# Nanobody variants against an AlpA family transcriptional regulator

A glutamate projects from a helix of the target, an AlpA family transcriptional regulator from Pseudomonadota, placing a negative charge among arginines and hydrophobic side chains. The nanobody described here was modelled against this helix and the nearby loops. All structures and effects on binding were inferred by computation, and none was observed experimentally.

Target sequence: MHQFDKLPDSAFVRQAQLLGSVLPFSGTTLWRMVKEAKFPSPVKLGAGVTAWRVGTVRAWLREREASAQKVVVGVDS

Starting nanobody: QVQLQESGGGLVQPGGSLRLSCAASGFTSGTLSMSWVRQAPGEGREWVSRIFILLGETYYADSVKGRFTIARDNVKNTLYLLMDSLKSDDTAVYYCARRVLSPTGPDFTDYWGQGTQVTVSS

Structure prediction before any mutation:
């Protein structure tokens, strides 16, 4: 949702926050991609809490967008 | 079925203004970005503007900065390009595009509309 784009890079998001409004993946797809190193690994925050740093997720998203810019420019220019 | 439909093009005098619209239907989730791309006769396509949805960032080509504004209306699921101070060089077919992440992997699909003609008379 719009909240993700307003979070600081130092914040953390859990699986439900990622899959509810940020990414289109199922939980199964998310963890498969983590296992295959196609999505960043989470960190442990103590007490068994697993989360992703927002900055890390944003870096992954920027890589997807960089591919988009490169493809569009290279094909049509 | 996923569809993008542009409208709002037409003939306008130099210095004039237009608002292009791009209505979207059939999209669910996973949109990375929404864009306007234009193609003049005999030219390649030029990336005009893009909204990066999840990053909250917006880019404009240098040729349109200060004159064009990209905006969206999530309720209407519509993307806009507000074009001011139009020049003859802005004459082109304008396409909207949407990049959507695959629900099964890191792949993406780019969806394109059919285009709307903008003609700035000289």
């Amino acid at each position: 949702m719009h909240q993700f784009d307003k979070l600081p890079d130092s914040a953390f998001v859990r699986q439900a926050q990622l899959l509810g409004s940020v990414l289109p993946f199922s939980g199964t797809t998310l963890w498969r991609m983590v296992k295959e190193a196609k999505f960043p690994s989470p960190v442990k925050l103590g007490a068994g809490v697993t989360a992703w740093r927002v900055g890390t997720v944003r870096a992954w998203l920027r890589e997807r967008e960089a591919s988009a810019q490169k493809v569009v420019v290279g094909v049509d220019s | 079925q996923v569809q993008l439909q542009e409208s709002g093009g037409g003939l306008v005098q130099p210095g004039g203004s237009l608002r292009l619209s791009c209505a979207a239907s059939g999209f669910t989730s996973g949109t990375l970005s929404m864009s306007w791309v234009r193609q003049a006769p005999g030219e390649g396509r030029e990336w005009v503007s893009r909204i990066f949805i999840l990053l909250g960032e917006t880019y404009y080509a240098d040729s349109v900065k200060g004159r064009f504004t990209i905006a969206r209306d999530n309720v209407k699921n519509t993307l806009y390009l507000l074009m001011d101070s139009l020049k003859s060089d802005d004459t082109a077919v304008y396409y909207c595009a949407r990049r959507v992440l695959s629900p099964t992997g890191p792949d993406f699909t780019d969806y394109w509309g059919q285009g709307t003609q903008v003609t700035v008379s000289s």

Numbering is sequential along each chain and follows no antibody scheme. In the starting model, binder Ser33 hydrogen-bonded to the glutamate, target Glu65, and binder Arg50 formed a salt bridge with it. Binder Glu57 paired with target Arg62, while leucines in CDR2 and CDR3 covered nearby nonpolar surface. Each trial was built on and compared with the working design, meaning the best variant up to that point.

## Trial 1: p.Thr104Asp

Binder Thr104 in CDR3 hydrogen-bonded through its backbone to target Arg32. Replacing it with aspartate was predicted to be harmless but no improvement, and the mutation was not kept. Asp104 made the same bond, and binder Phe108 gained contact with target Ala68. A backbone bond probably depends little on the side chain, even one opposite in charge to its partner.

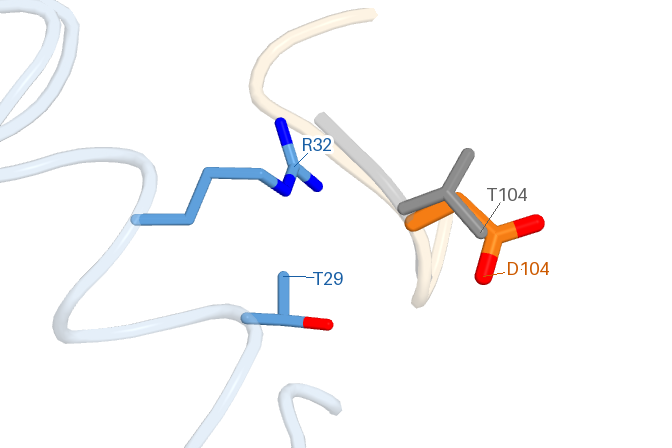
Mutation p.Thr104Asp beside target Thr29 and Arg32, with the old side chain gray, the new one orange and target residues blue. These views use one predicted model apiece and draw its polar contacts as dashes; some don't hold up in repeat predictions, and the text doesn't count them.

## Trial 2: p.Leu54Ile

In CDR2, binder Leu54 rested against target Val22 and Leu61. Predicted affinity increased with isoleucine, which entered the working design. Ile54 had the same partners, so its different branching may simply have fitted this hydrophobic patch better.

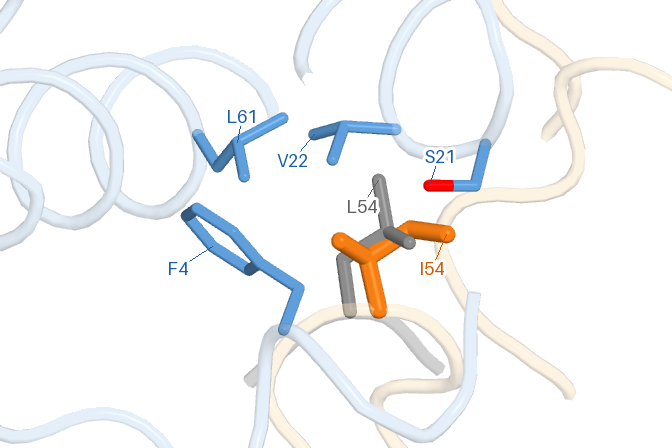
Mutation p.Leu54Ile with target Phe4, Ser21, Val22 and Leu61.

## Trial 3: p.Leu32Phe

Binder Leu32 in CDR1 only grazed target Leu61, Arg64 and Glu65. With phenylalanine, predicted binding was weaker, so leucine stayed. The ring lay against target Leu61 and Glu65, and binder Phe108 reached target Arg64. However, binder Leu55 lost contact with target Arg62, and binder Arg99 lost a hydrogen bond to the target Arg64 backbone. The extra bulk may have unsettled its neighbours.

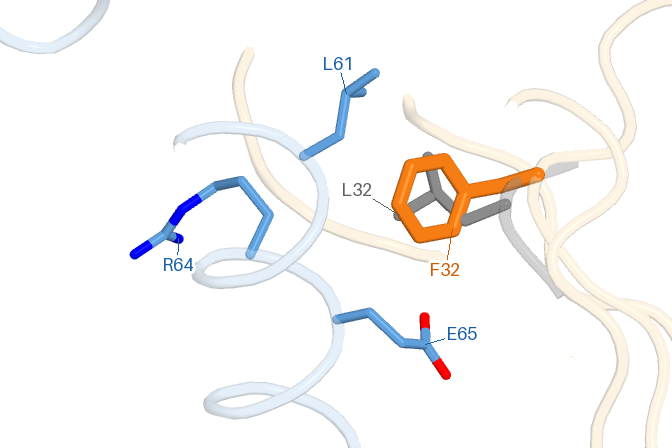
Mutation p.Leu32Phe next to target Leu61, Arg64 and Glu65.

## Trial 4: p.Phe52Leu

The ring of binder Phe52 in CDR2 leaned on target Glu65. Leucine was predicted to be harmful and was dropped. It still touched the glutamate, but binder Arg99 no longer bonded to the backbone of target Arg64. That indirect loss may account for the result.

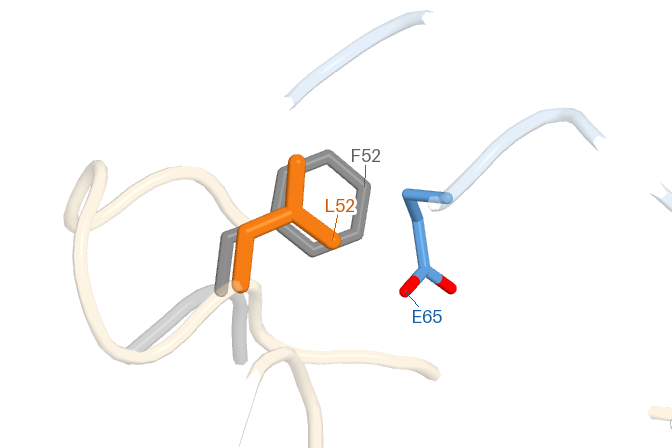
Mutation p.Phe52Leu beside target Glu65.

## Trial 5: p.Gly56Thr

Binder Gly56 in CDR2 had only marginal contact with target Asp5. Threonine decreased predicted affinity, and glycine was retained. Thr56 made fuller contact with the aspartate, so the contacts do not explain the decline. Possibly the loop needs a backbone shape that glycine adopts more easily.

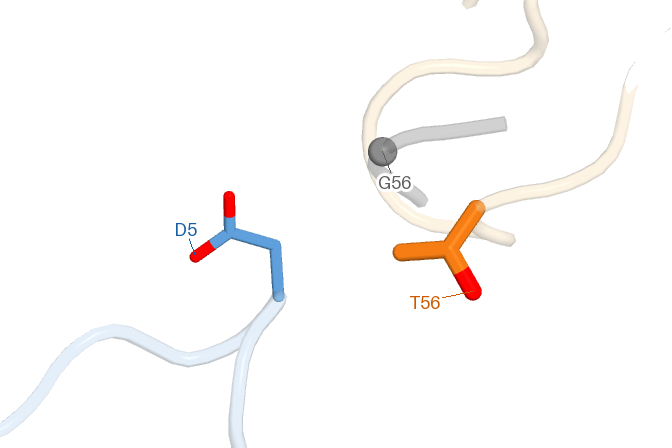
Mutation p.Gly56Thr near target Asp5.

## Trial 6: p.Gly30Tyr, p.Leu32Phe and p.Pro103Tyr

All three binder residues touched the target lightly: Gly30 in CDR1 at Pro24, Leu32 at Leu61, Arg64 and Glu65, and Pro103 in CDR3 at Pro24, Phe25, Ser26 and Thr29. The aromatic set was predicted to be harmful and was not adopted.

Binder Tyr30 hydrogen-bonded to the target Leu19 backbone and covered target Gly20, Ser21, Leu23 and Pro24. Binder Phe32 met target Leu61 and Glu65, and binder Tyr103 met target Pro24. The nanobody shifted, gaining some contacts but losing those of its Ile54 with target Leu61 and its Arg99 with the target Arg64 backbone. Phe32 may have contributed, as in trial 3, though the effects cannot be separated.

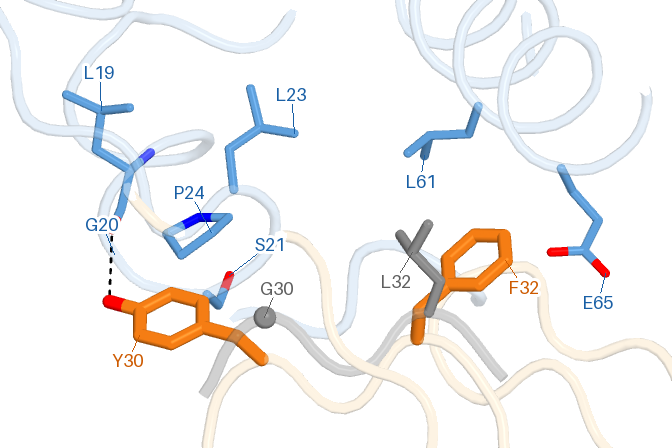
Mutations p.Gly30Tyr and p.Leu32Phe with target Leu19, Gly20, Ser21, Leu23, Pro24, Leu61 and Glu65.

## Trial 7: p.Arg50Ser

Binder Arg50 in CDR2 formed a salt bridge with target Glu65. Predicted binding became weaker with serine, and arginine remained. The variant could not be placed reliably on the target, leaving its contacts unknown. Serine is short and uncharged, so loss of the charge pair is a plausible cause.

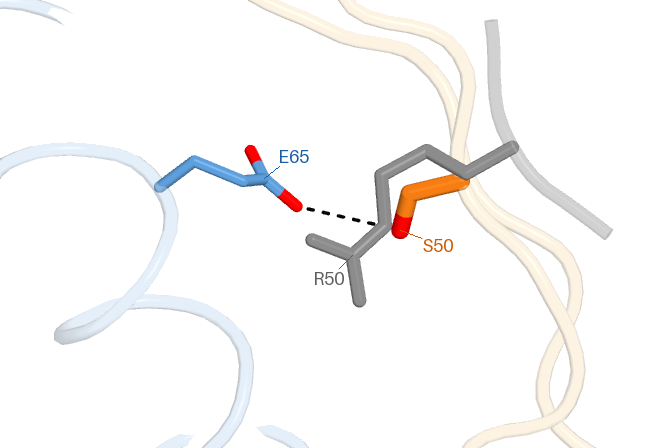
Mutation p.Arg50Ser with target Glu65.

## Trial 8: p.Phe52Tyr, p.Gly105Ser and p.Phe108Leu

Binder Phe52 lay against target Glu65. In CDR3, Gly105 skimmed target Phe25, Thr29 and Met33, and Phe108 rested on target Ser67. Together the mutations were predicted to be helpful, and all three joined the working design.

Binder Tyr52 stayed on the glutamate, Ser105 brushed target Phe25 and Met33, and Leu108 settled against target Arg64 and Ala68. Binder Arg99 exchanged its bond to the target Arg64 backbone for a salt bridge with target Glu65, while binder Pro103 closed on target Pro24. The new charge pair and packing may explain the gain, but no single mutation can be credited.

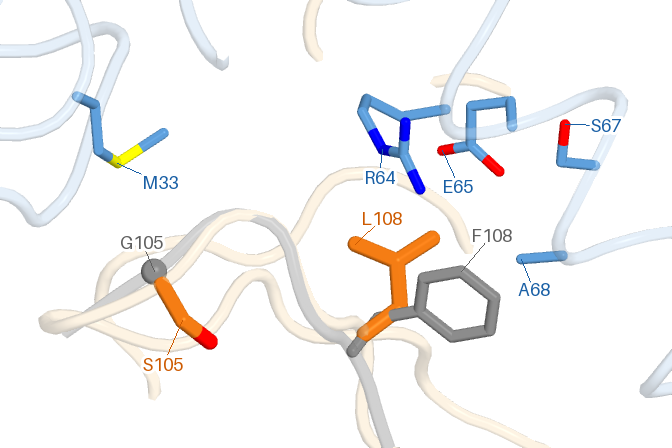
Mutations p.Phe108Leu and p.Gly105Ser among target Met33, Arg64, Glu65, Ser67 and Ala68.

## Trial 9: p.Leu32Tyr, p.Tyr52His and p.Gly56Tyr

Binder Leu32 now sat against target Leu61 and Glu65, Tyr52 against the same glutamate, and Gly56 just within reach of target Asp5. Predicted affinity decreased, and the combination was discarded.

Binder Tyr32 hydrogen-bonded to the backbones of target Leu61 and Glu65, and Tyr56 contacted target Asp5, but His52 scarcely reached the helix. Among other rearrangements, binder Ser33 lost its bond to target Glu65, and binder Pro103 its packing against target Pro24. These losses may have outweighed the new bonds.

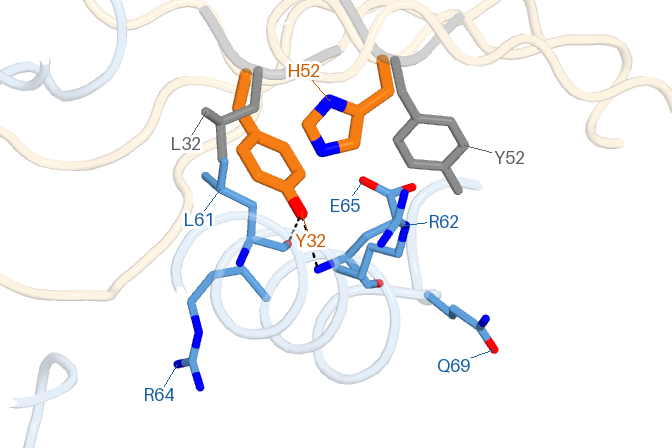
Mutations p.Leu32Tyr and p.Tyr52His with target Leu61, Arg62, Arg64, Glu65 and Gln69.

## Trial 10: p.Gly30Leu, p.Arg50Gln and p.Pro106Val

In the working design, binder Gly30 grazed target Pro24, and Arg50 was now only loosely in touch with target Glu65 and Gln69. Pro106 in CDR3 nestled against target Met33 and Lys38 and made a backbone hydrogen bond to target Arg64. Predicted binding was far weaker after these mutations, and none was kept.

Binder Leu30 covered target Ser21 through Pro24, and Gln50 hydrogen-bonded to target Glu65. Binder Val106 kept the backbone bond and lysine contact but traded target Met33 for Trp60. Losing proline's rigidity or arginine's charge may have mattered, although the contacts alone do not explain so large a drop.

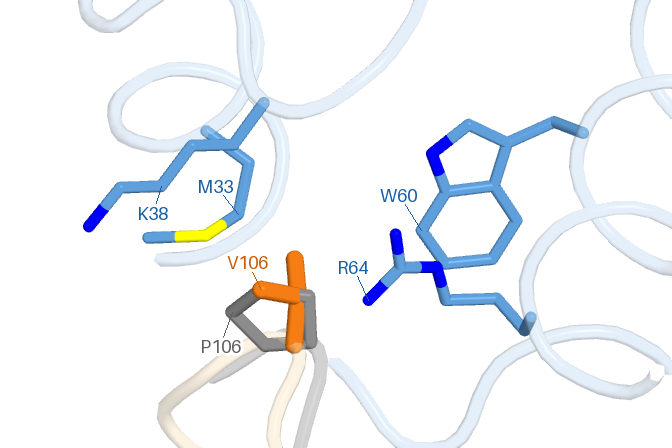
Mutation p.Pro106Val among target Met33, Lys38, Trp60 and Arg64.

## Trial 11: p.Tyr52Thr

Binder Tyr52 pressed against target Glu65. Threonine left predicted affinity about the same, so tyrosine stayed. Thr52 hardly touched the glutamate, suggesting that a ring was dispensable in this background. Since leucine fared worse than phenylalanine in an earlier background, size alone does not explain this position.

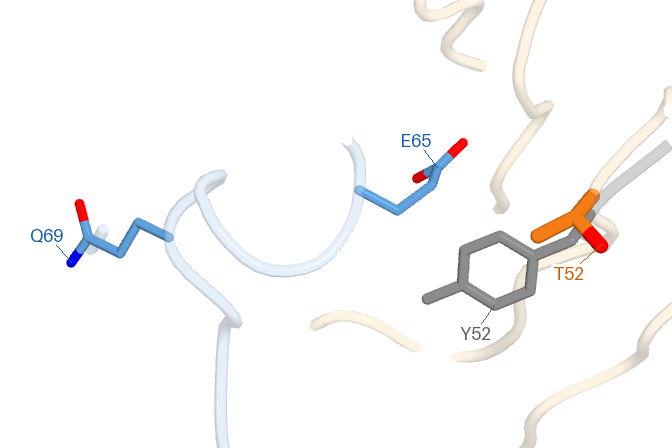
Mutation p.Tyr52Thr beside target Glu65 and Gln69.

## Trial 12: p.Leu32Phe

This mutation recurred in the updated working design, where binder Leu32 contacted target Leu61 and Glu65. It was again predicted to be harmful and was set aside. Phe32 added contact with target Arg64, and binder Pro106 with target Trp60, but binder Ser33 lost its bond to target Glu65. Every aromatic replacement here coincided with a lost hydrogen bond elsewhere, which suggests crowding.

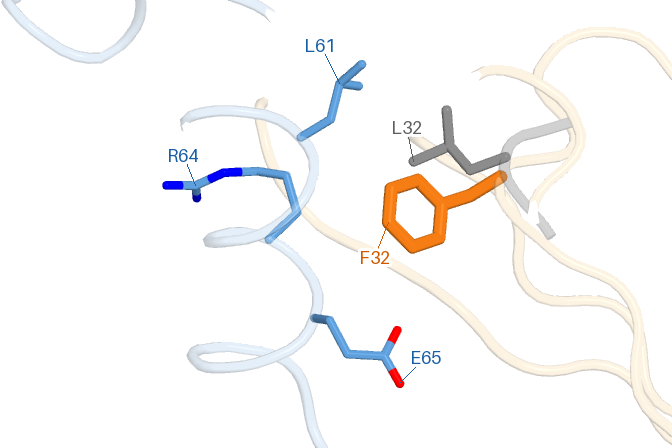
Mutation p.Leu32Phe with target Leu61, Arg64 and Glu65.

## Trial 13: p.Gly30Met

Binder Gly30 made glancing contact with target Pro24. Predicted binding was essentially unchanged with methionine, which was not carried forward. Met30 spread over target Ser21, Val22, Leu23 and Pro24, while binder Leu32 lost its packing against target Glu65 and binder Pro103 against target Pro24. The gains and losses may have cancelled.

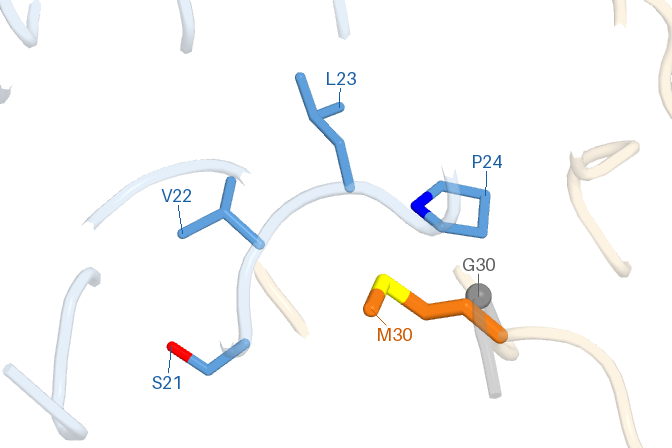
Mutation p.Gly30Met along target Ser21, Val22, Leu23 and Pro24.

## Trial 14: p.Leu108Val

Binder Leu108 in CDR3 lay on target Arg64 and Ala68. Valine gave stronger predicted binding and became part of the working design. Val108 retained only the arginine contact, but binder Arg99 gained packing against target Glu65 and a hydrogen bond to its backbone. The smaller side chain perhaps let CDR3 settle more closely around the glutamate.

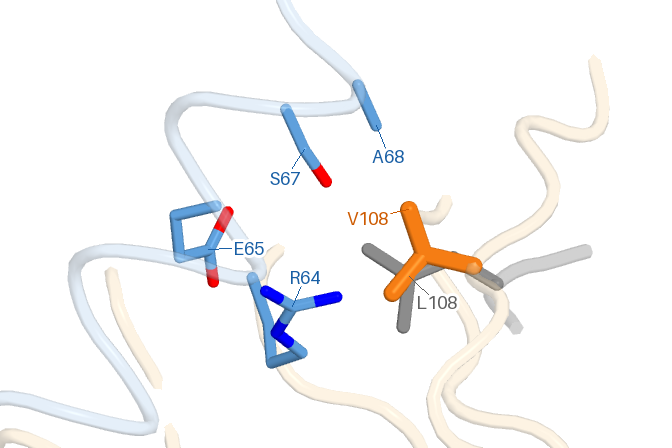
Mutation p.Leu108Val near target Arg64, Glu65, Ser67 and Ala68.

## Trial 15: p.Arg50Glu

Binder Arg50 was once more salt-bridged to target Glu65. Reversing its charge decreased predicted affinity, and the working design stood. Glu50 placed a negative charge close to the target glutamate. Repulsion and the lost bridge probably outweighed a new contact between binder Arg99 and target Lys70.

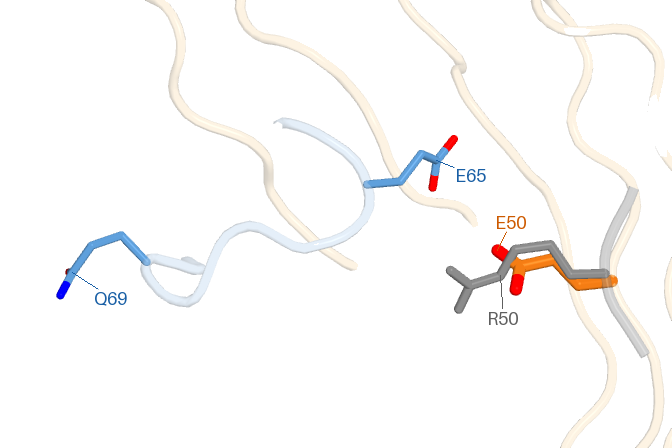
Mutation p.Arg50Glu with target Glu65 and Gln69.

## Trial 16: p.Pro103Ser

Binder Pro103 in CDR3 rested against target Pro24. Serine was predicted to be harmless, but offered no advantage and was not retained. Ser103 preserved the contact, so the proline ring appeared unnecessary for it.

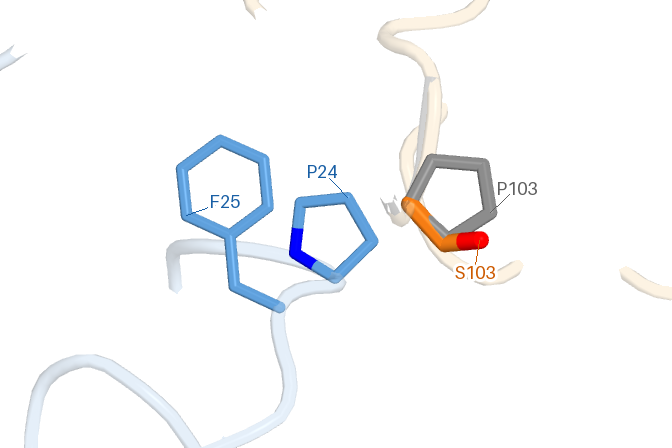
Mutation p.Pro103Ser beside target Pro24 and Phe25.

## Trial 17: p.Arg99Trp

Binder Arg99 in CDR3 held target Glu65 through a salt bridge, packing and a hydrogen bond to its backbone, and also touched target Gln69. Tryptophan made predicted binding weaker and was rejected. Trp99 lay against target Gln69 and Val72, the nanobody moved, and binder Arg50 lost its own salt bridge. A bulky, neutral ring probably could not sustain the polar network around the glutamate.

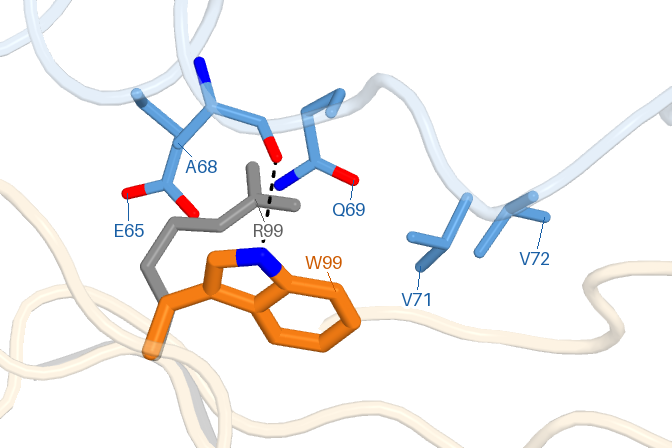
Mutation p.Arg99Trp among target Glu65, Ala68, Gln69, Val71 and Val72.

## The final design

The best variant came from trial 14 and carried p.Phe52Tyr, p.Leu54Ile, p.Gly105Ser and p.Phe108Val relative to the start. Its predicted binding was far stronger than the starting nanobody's, and its interface was modelled with confidence.

Final sequence: QVQLQESGGGLVQPGGSLRLSCAASGFTSGTLSMSWVRQAPGEGREWVSRIYIILGETYYADSVKGRFTIARDNVKNTLYLLMDSLKSDDTAVYYCARRVLSPTSPDVTDYWGQGTQVTVSS

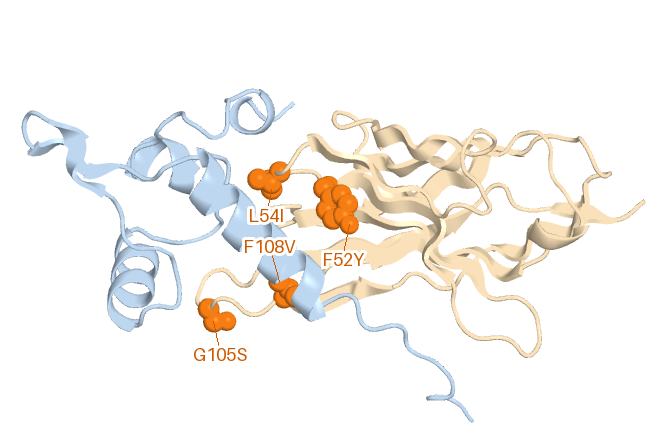
The final complex, with the target pale blue, the binder pale orange and side chains that differ from the start as orange spheres.

## What this target wants from a binder

The predictions favor surrounding target Glu65 with positive charge and hydrogen bonds, supplied by binder Arg50, Arg99 and Ser33. Nearby they favor modest aliphatic side chains: leucine at binder position 32, isoleucine at 54 against target Phe4, Val22 and Leu61, and valine at 108 against target Arg64.

Binder Leu55, Leu101 and Pro106 supplied further nonpolar packing, and Glu57 paired with target Arg62, although none was varied alone. Binder positions 30, 52, 103 and 104 each tolerated a substitution without benefit.

The predictions argue against removing or reversing the binder's positive charges near target Glu65, placing an aromatic ring at binder position 32 or leucine at 52, and replacing Gly56. They favor preserving the polar network over adding contact with larger side chains.